The target is the glycine cleavage system H protein from Chitinophagaceae, or possibly one domain of it.

Target sequence: MKNSPAPEDNLYYTHDHEWVRFQGQIAYVGICTFKLTGIRQIHDVEFTSTEAMKKRGEIVAVLHYESYRIPIHMPVDGEILGFNEKLSGENRNIFLQQSEQNKWVALIVPAIPHQNDGLLSPEQYQTKTKPFI

Starting binder, a 94-residue minibinder: SERDWYIRVAWRLMKVLRRLFRRGQVSKEAVEDTLEDFLEEIFEEDPELFFSILSALEERAEAAAGDPFFRLILDFLRELRRYFAREYRRRLAA

Computed backbone of the complex, before any changes:
């Protein structure tokens, strides 16, 4: 039997070019490279509060580059544990150089049961973005 | 600091897991596996930072050990310390 692509078994996407990778009871929430097209640096980042349960679609963070605002949303209902510290310091421009799998913004605990409804598989997401060739 | 971030995140995770555990939504094993996976990533990158974080978490869990959940956590963290201390000694000897 051929192995499936192992690194992406728990990886899903939103229609707004965000990804979520489930890992037991936690998940990483990140940004697809396509969403950062034309962004050469990150001048500032606004983070949401971690105090309450967040609903799918609520803003987690907003990246700023010149006059552009790039909102990142919760892909599922859940609670935010923390944000990627690389986005807060002098090293935030190194974030742009990371592989897509390492472009995470927030660590969360998804609501139980895990909500895959409305999320795209890697194959579905790739089909959505492929036609730009 | 990176140490402070990990302590805050791990502690917040434990409080969320406590809520889920008390509701019967996650098992003891799921709690332990989630914590171990999270903390193991730290050990792989910086073992000394890992042990410093672990000590801080043990201290907090011990202070809260009047709660049966945090008593469970404390016992588990001590098991993790023994396991990773042995692993660290093995790597130093190699």
């Amino acid at each position: 039997m051929k192995n499936s692509p192992a690194p992406e078994d728990n990886l899903y996407y939103t229609h707004d070019h965000e990804w979520v990778r489930f890992q037991g009871q936690i998940a990483y929430v990140g940004i697809c490279t396509f969403k950062l097209t034309g962004i050469r640096q990150i001048h500032d980042v606004e983070f949401t509060s971690t105090e309450a349960m967040k609903k799918r679609g609520e803003i987690v963070a907003v990246l700023h580059y010149e006059s552009y605002r790039i909102p990142i949303h919760m892909p599922v209902d859940g609670e935010i544990l923390g944000f990627n510290e690389k986005l807060s310091g002098e090293n935030r421009n190194i974030f742009l150089q990371q592989s897509e799998q390492n472009k995470w913004v927030a660590l969360i605990v998804p609501a139980i049961p895990h909500q895959n409804d409305g999320l795209l598989s890697p194959e579905q997401y790739q089909t959505k973005t492929k036609p730009f060739i | 600091s990176e140490r402070d971030w990990y302590i805050r995140v791990a502690w917040r995770l434990m409080k969320v897991l406590r809520r889920l555990f008390r509701r019967g939504q996650v098992s003891k094993e799921a709690v332990e596996d989630t914590l171990e996976d999270f903390l193991e990533e730290i050990f792989e990158e910086d073992p000394e930072l890992f042990f410093s974080i672990l000590s801080a978490l043990e201290e907090r869990a011990e202070a809260a050990a009047g709660d049966p959940f945090f008593r469970l956590i404390l016992d588990f963290l001590r098991e993790l310390r023994r396991y990773f201390a042995r692993e660290y000694r093995r790597r130093l000897a190699a």

The site lies mainly on target strands bearing Gln23, Ile26, Tyr28, Glu79 to Phe83, Leu107 and Val109, bordered by loop residues and the helical Glu85. The binder meets it chiefly with helices 1 and 2. All structures and binding outcomes described here are computed predictions, not measurements. Each step makes replacements in the best binder so far, called the running best.

Step 1 is E41Q/P68E. Binder Glu41, in helix 2, hydrogen-bonds to target Gln23 and Tyr28, while Pro68, in helix 4, has no lasting contact. The model predicts improved binding, and both replacements are carried forward. Gln41 keeps the Tyr28 bond, Glu68 stays off the target, and binder Arg8 gains a salt bridge to target Glu85. A neutral amide may suit this uncharged patch better than a carboxylate, but neither replacement is tested alone.

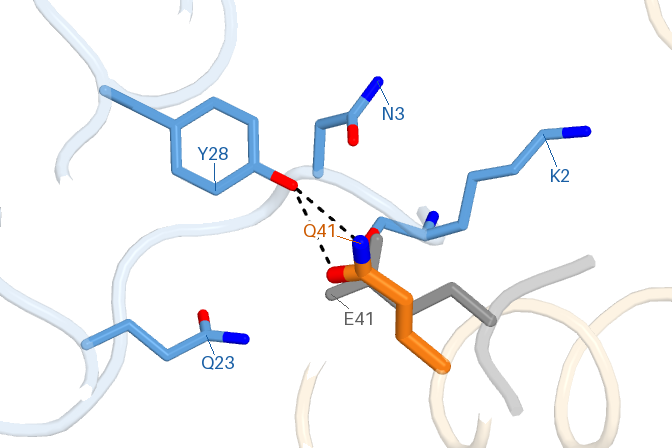
E41Q near target Gln23 and Tyr28, with the old side chain gray, the new one orange and target residues blue. Only one of the repeated predictions is pictured each time, with dashes for its possible hydrogen bonds; the text follows the consensus of the predictions, so the two can differ.

Step 2 is T34Q/E45Q. In helix 2, binder Thr34 rests against target Gln25 and hydrogen-bonds to its backbone, and Glu45 lies against target Lys2. The variant is a weaker predicted hit than the running best. Gln34 reaches across target residues 23 to 26, Gln45 loses Lys2, and the pose shifts, taking binder Leu13 and Phe38 off target Ile26. The longer side chain at 34 may gain its contacts at the expense of hydrophobic packing.

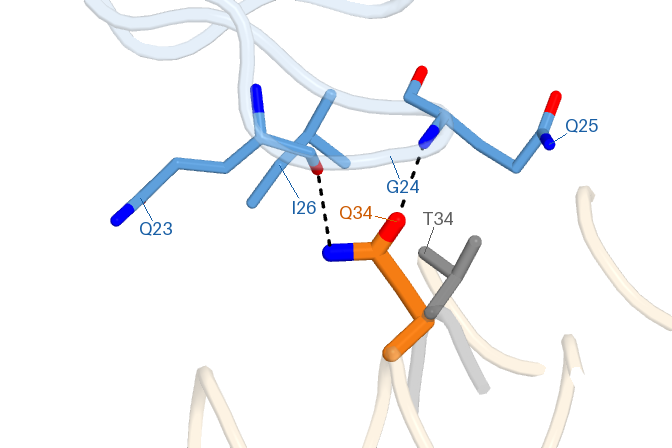
T34Q beside target Gln23, Gly24, Gln25 and Ile26.

Step 3 is S1N/E2Y, at the binder's N-terminus, where Ser1 grazes target Glu85 and Glu2 grazes target Lys2. After these replacements, predicted affinity is lower. Asn1 has no steady partner and Tyr2 only brushes Glu85. Such marginal contacts do not explain the decline.

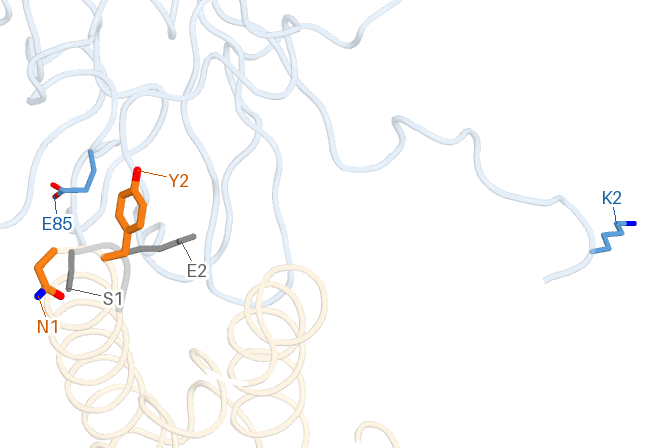
S1N/E2Y with target Lys2 and Glu85.

Step 4 is F38H/Q41Y. Binder Phe38, in helix 2, sits on target Ile26 and Leu107, and Gln41 bonds to target Tyr28. The pair seems to hurt modelled binding severely, leaving no reliable pose. Histidine may be too polar for this aliphatic patch, or tyrosine too bulky at 41; their effects cannot be separated.

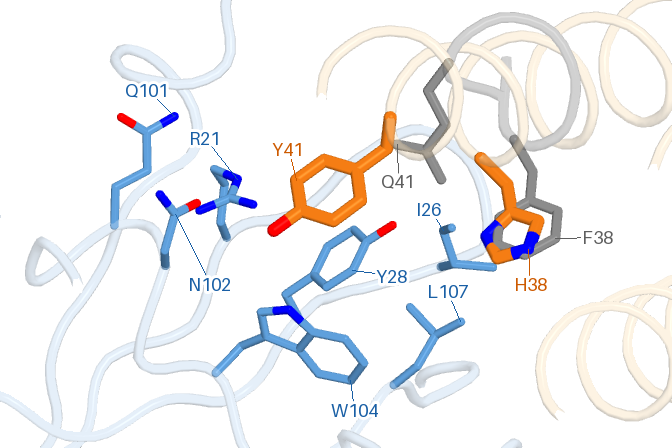
F38H/Q41Y near target Ile26, Tyr28 and Leu107.

Step 5 is W5H/R12I, both in helix 1. Binder Trp5 lies against target Glu85 and Trp104 and hydrogen-bonds to the Phe83 backbone. Binder Arg12 bonds to target Thr50 and the Leu81 backbone, and also packs against Leu81. The model predicts greatly impaired binding and cannot place the binder with confidence. Histidine offers less surface than tryptophan, and isoleucine has no side-chain donor, so either could contribute.

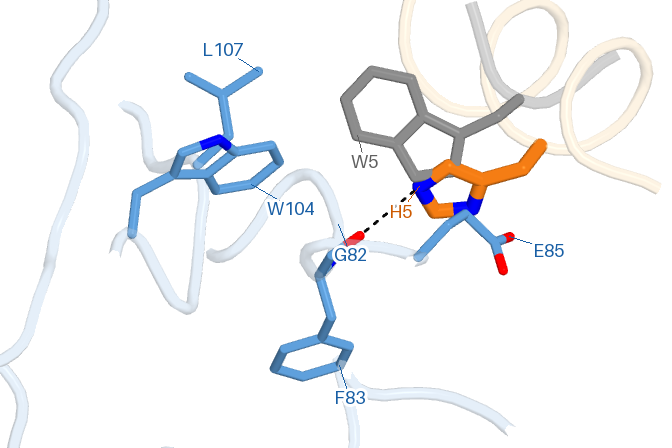
W5H near target Phe83, Glu85 and Trp104.

Step 6 is L20Q. Binder Leu20, in helix 1, only skims target Val109 and Ile112. The variant is predicted to be a comparable hit, and the running best stands. Gln20 and binder Gln25 both settle against Ile112, suggesting that this edge of the site accepts a polar side chain.

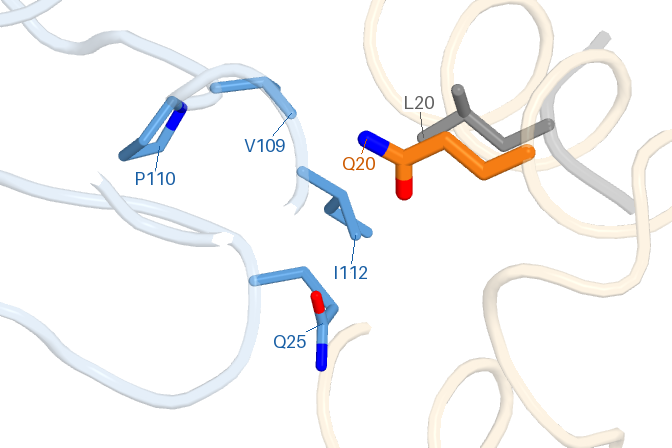
L20Q beside target Val109 and Ile112.

Step 7 is R12Q, at the binder arginine that bonds to target Thr50 and the Leu81 backbone. Predicted affinity is then much lower. Gln12 still touches Leu81 but makes neither hydrogen bond, and the bridge from binder Arg8 to target Glu85 disappears. This single replacement suggests that the site needs arginine's reach and guanidinium donors.

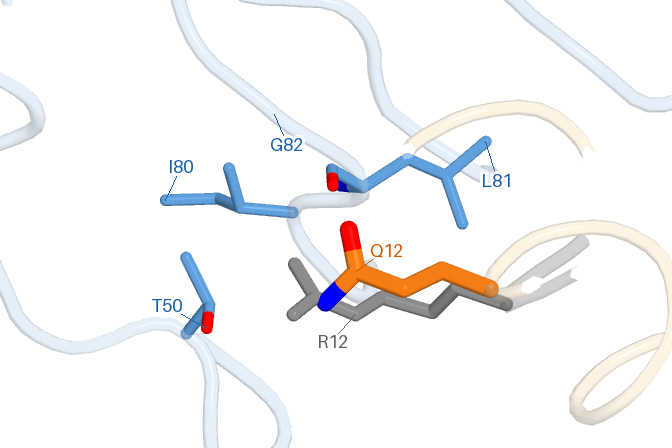
R12Q near target Thr50, Ile80 and Leu81.

Step 8 is T34N, at the binder threonine that packs against target Gln25 and bonds to its backbone. It seems to hurt predicted binding badly. Asn34 keeps both interactions, yet the pose shifts: binder Phe38 leaves target Ile26, the Arg8 bridge breaks, and binder Glu36 and Tyr83 meet target Met1. Both amides tried here accompany a displaced pose, so threonine's compact, branched shape may help seat helix 2.

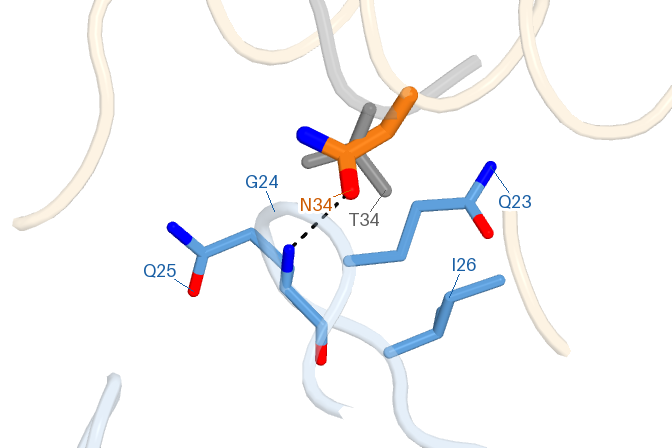
T34N beside target Gly24, Gln25 and Ile26.

Step 9 is V9T/L17F. In helix 1, binder Val9 contacts target Leu81 and Leu17 contacts target Gln25. The model returns essentially unaltered binding, and the pair is not kept. Both new residues retain these partners, while binder Ala30 and Thr34 add contacts with target Gln25 and Ile26, respectively. Threonine probably fits because it resembles valine in shape, and position 17 appears to have room for a ring.

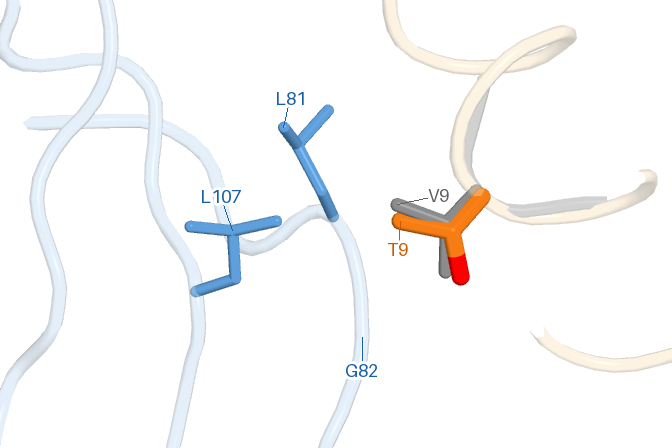
V9T near target Leu81, Gly82 and Leu107.

Step 10 is W5A/L13W. Binder Trp5 spans target Phe83, Glu85 and Trp104, and Leu13, in helix 1, nestles against target Ile26 and Leu81. This is a far weaker predicted hit, with no dependable pose. Alanine removes the indole's packing and hydrogen bond, while tryptophan may overfill the space at 13; either could be responsible.

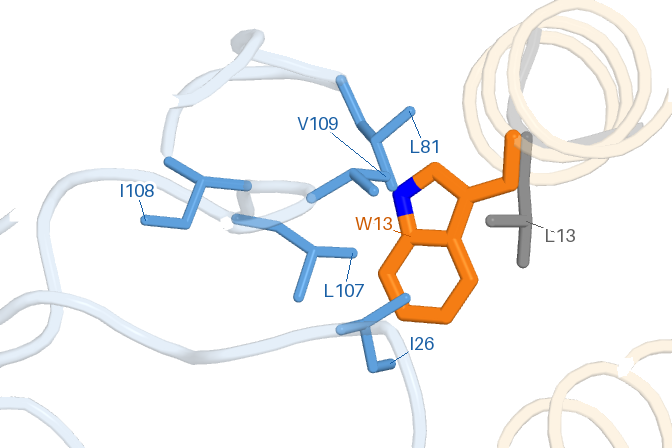
L13W laid onto the earlier design's pose, among target Ile26, Leu81, Leu107 and Val109.

Step 11 is W5Y/A30D, changing the same binder tryptophan along with Ala30, which in helix 2 just reaches target Gln25. Computed affinity is lower. Tyr5 keeps the Phe83 backbone bond and Glu85 contact but misses target Trp104, and Asp30 remains marginal. Binder Arg12 loses target Thr50, and Arg8 loses its bridge. Tyrosine may be only a partial substitute for the indole, though Asp30 could share the cost.

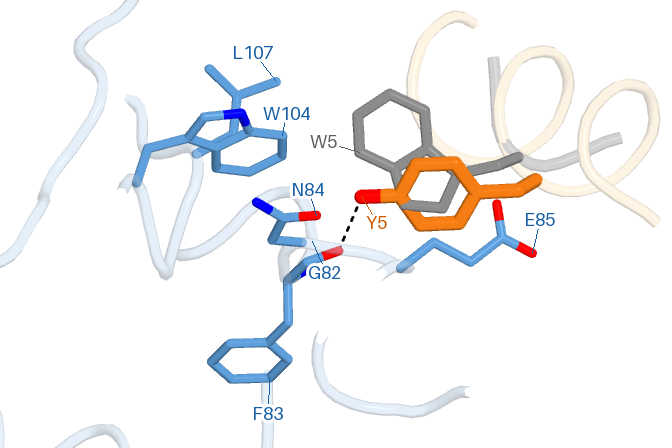
W5Y near target Phe83, Glu85 and Trp104.

Step 12 is F38L, at the binder ring resting on target Ile26 and Leu107. It seems to matter little for predicted binding and is not retained. Leu38 touches these residues and Tyr28 only lightly, while binder Trp5 gains target Gly82, and binder Glu36 and Tyr83 gain target Met1. An aromatic ring appears unnecessary here.

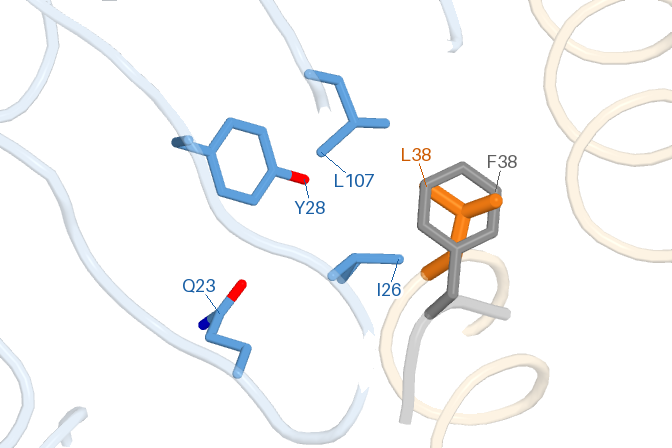
F38L near target Ile26, Tyr28 and Leu107.

Step 13 is R12W/A30E. Binder Arg12 bonds to target Thr50 and Leu81, whereas Ala30 scarcely meets target Gln25. The model predicts sharply impaired binding and finds no trustworthy pose. A rigid indole probably cannot reproduce arginine's bonds, although the effect of Glu30 is not isolated.

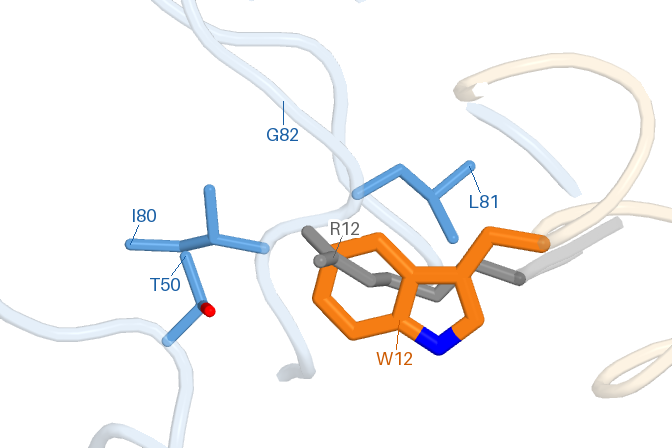
R12W near target Thr50, Ile80 and Leu81.

Step 14 is S1K/R12T, replacing binder Ser1, in faint contact with target Glu85, and Arg12, the partner of target Thr50 and Leu81. The result is a much weaker predicted hit. Lys1 finds no steady partner, and Thr12 touches Leu81 without either hydrogen bond. As with glutamine, packing alone appears insufficient at 12.

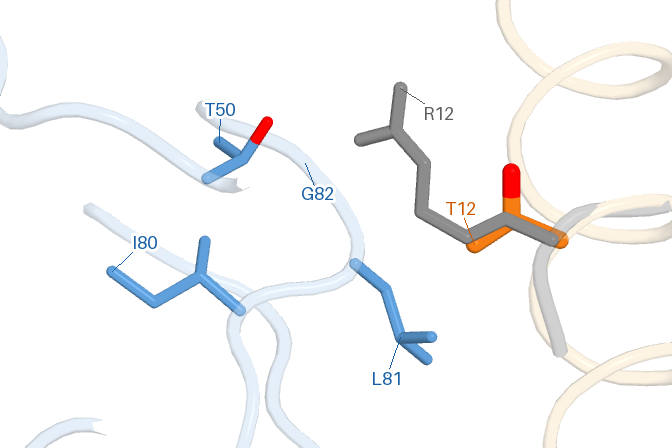
R12T near target Thr50, Ile80 and Leu81.

Step 15 is E45A, at the binder glutamate lying against target Lys2. Predicted affinity is about the same, so the running best is unchanged. Ala45 loses that contact, and binder Trp5 picks up target Gly82. The Lys2 contact seems dispensable, which points toward T34Q as the likelier liability in step 2.

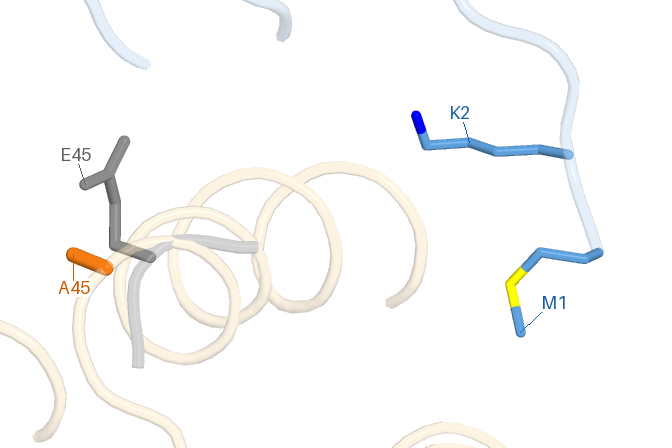
E45A with target Met1 and Lys2.

Step 16 is E2M/R8I. In helix 1, binder Glu2 brushes target Lys2, and Arg8 forms the salt bridge to target Glu85. The pair seems not to matter for modelled binding and is set aside. Neither new residue holds a target contact. The bridge therefore appears optional, and its loss is unlikely to explain the earlier declines by itself.

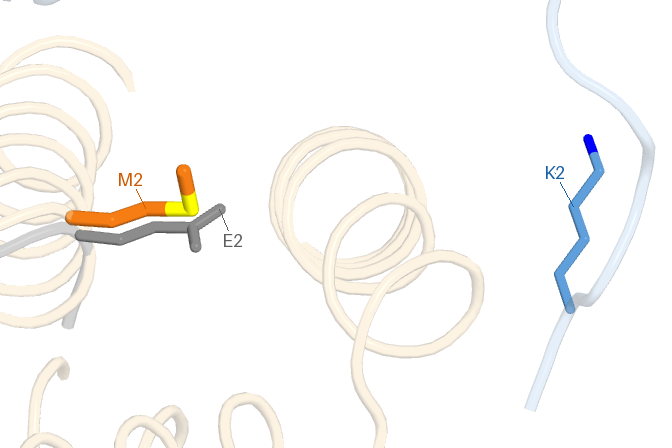
E2M with target Lys2.

Step 17 is W5R, at the binder indole that engages target Glu85, Trp104 and the Phe83 backbone. The model predicts heavily impaired binding. Arg5 forms a salt bridge with Glu85 but gives up Trp104 and Phe83. The pose shifts, separating binder Leu13 from target Ile26 and binder Thr34 from the target Gln25 backbone. A charge pair apparently cannot replace the indole's broad surface and backbone bond.

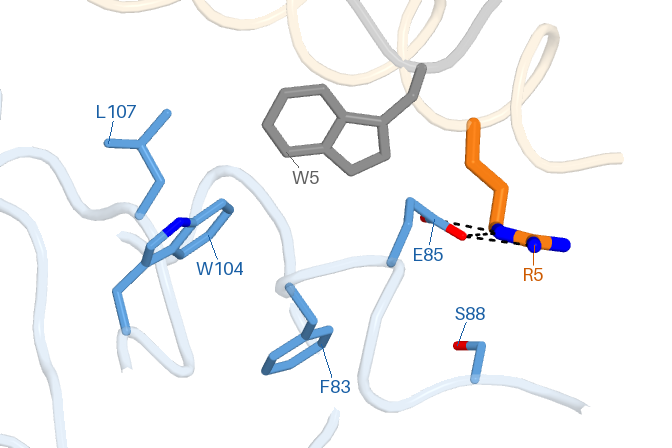
W5R near target Phe83, Glu85 and Trp104.

Step 18 is D37S. Binder Asp37, in helix 2, makes only glancing contact with target Gln23. The variant is a stronger predicted hit and becomes the running best. Ser37 packs against Gln23 and hydrogen-bonds to it, while binder Arg12 moves its backbone bond from target Leu81 to Ile80. A small, neutral hydroxyl probably fits this amide more closely than a carboxylate does.

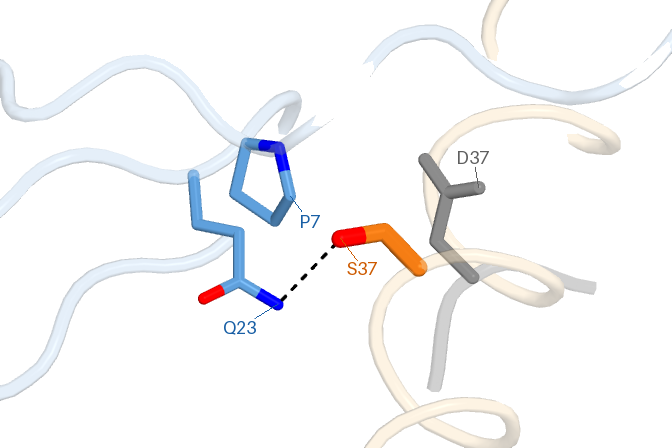
D37S with target Pro7 and Gln23.

The best design overall carries E41Q/P68E and D37S. It is predicted to bind better than the starting binder, with a confidently modelled interface.

Final sequence: SERDWYIRVAWRLMKVLRRLFRRGQVSKEAVEDTLESFLEQIFEEDPELFFSILSALEERAEAAAGDEFFRLILDFLRELRRYFAREYRRRLAA

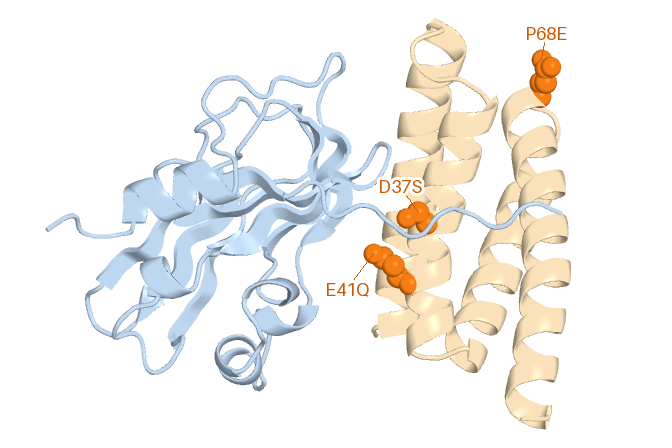
The final complex, with the target pale blue, the binder pale orange and side chains that differ from the start as orange spheres.

For this target, the predictions favor a helix 1 anchored by Trp5, covering target Gly82, Phe83, Glu85 and Trp104, and by Arg12, donating to the target backbone around Ile80 and Leu81. Every variant altering either position fares worse. Nearby, binder Val9, Leu13, Val16 and Phe38 cover target Leu81, Ile26, Val109 and Leu107, and binder Arg19 pairs with target Glu79, although positions 16 and 19 are untested.

On helix 2, the predictions favor compact Thr34 against target Gln25, with neutral hydrogen-bonding residues, Ser37 and Gln41, facing target Gln23 and Tyr28. There is modelled latitude at binder positions 8, 9, 17, 20 and 45, and for leucine at 38. The predictions disfavor amides at 34, shorter or aromatic substitutes for Arg12, and exchanging Trp5 for a salt bridge. Bulk at 13 or 41 and histidine at 38 are also suspect, though each is seen only alongside another replacement.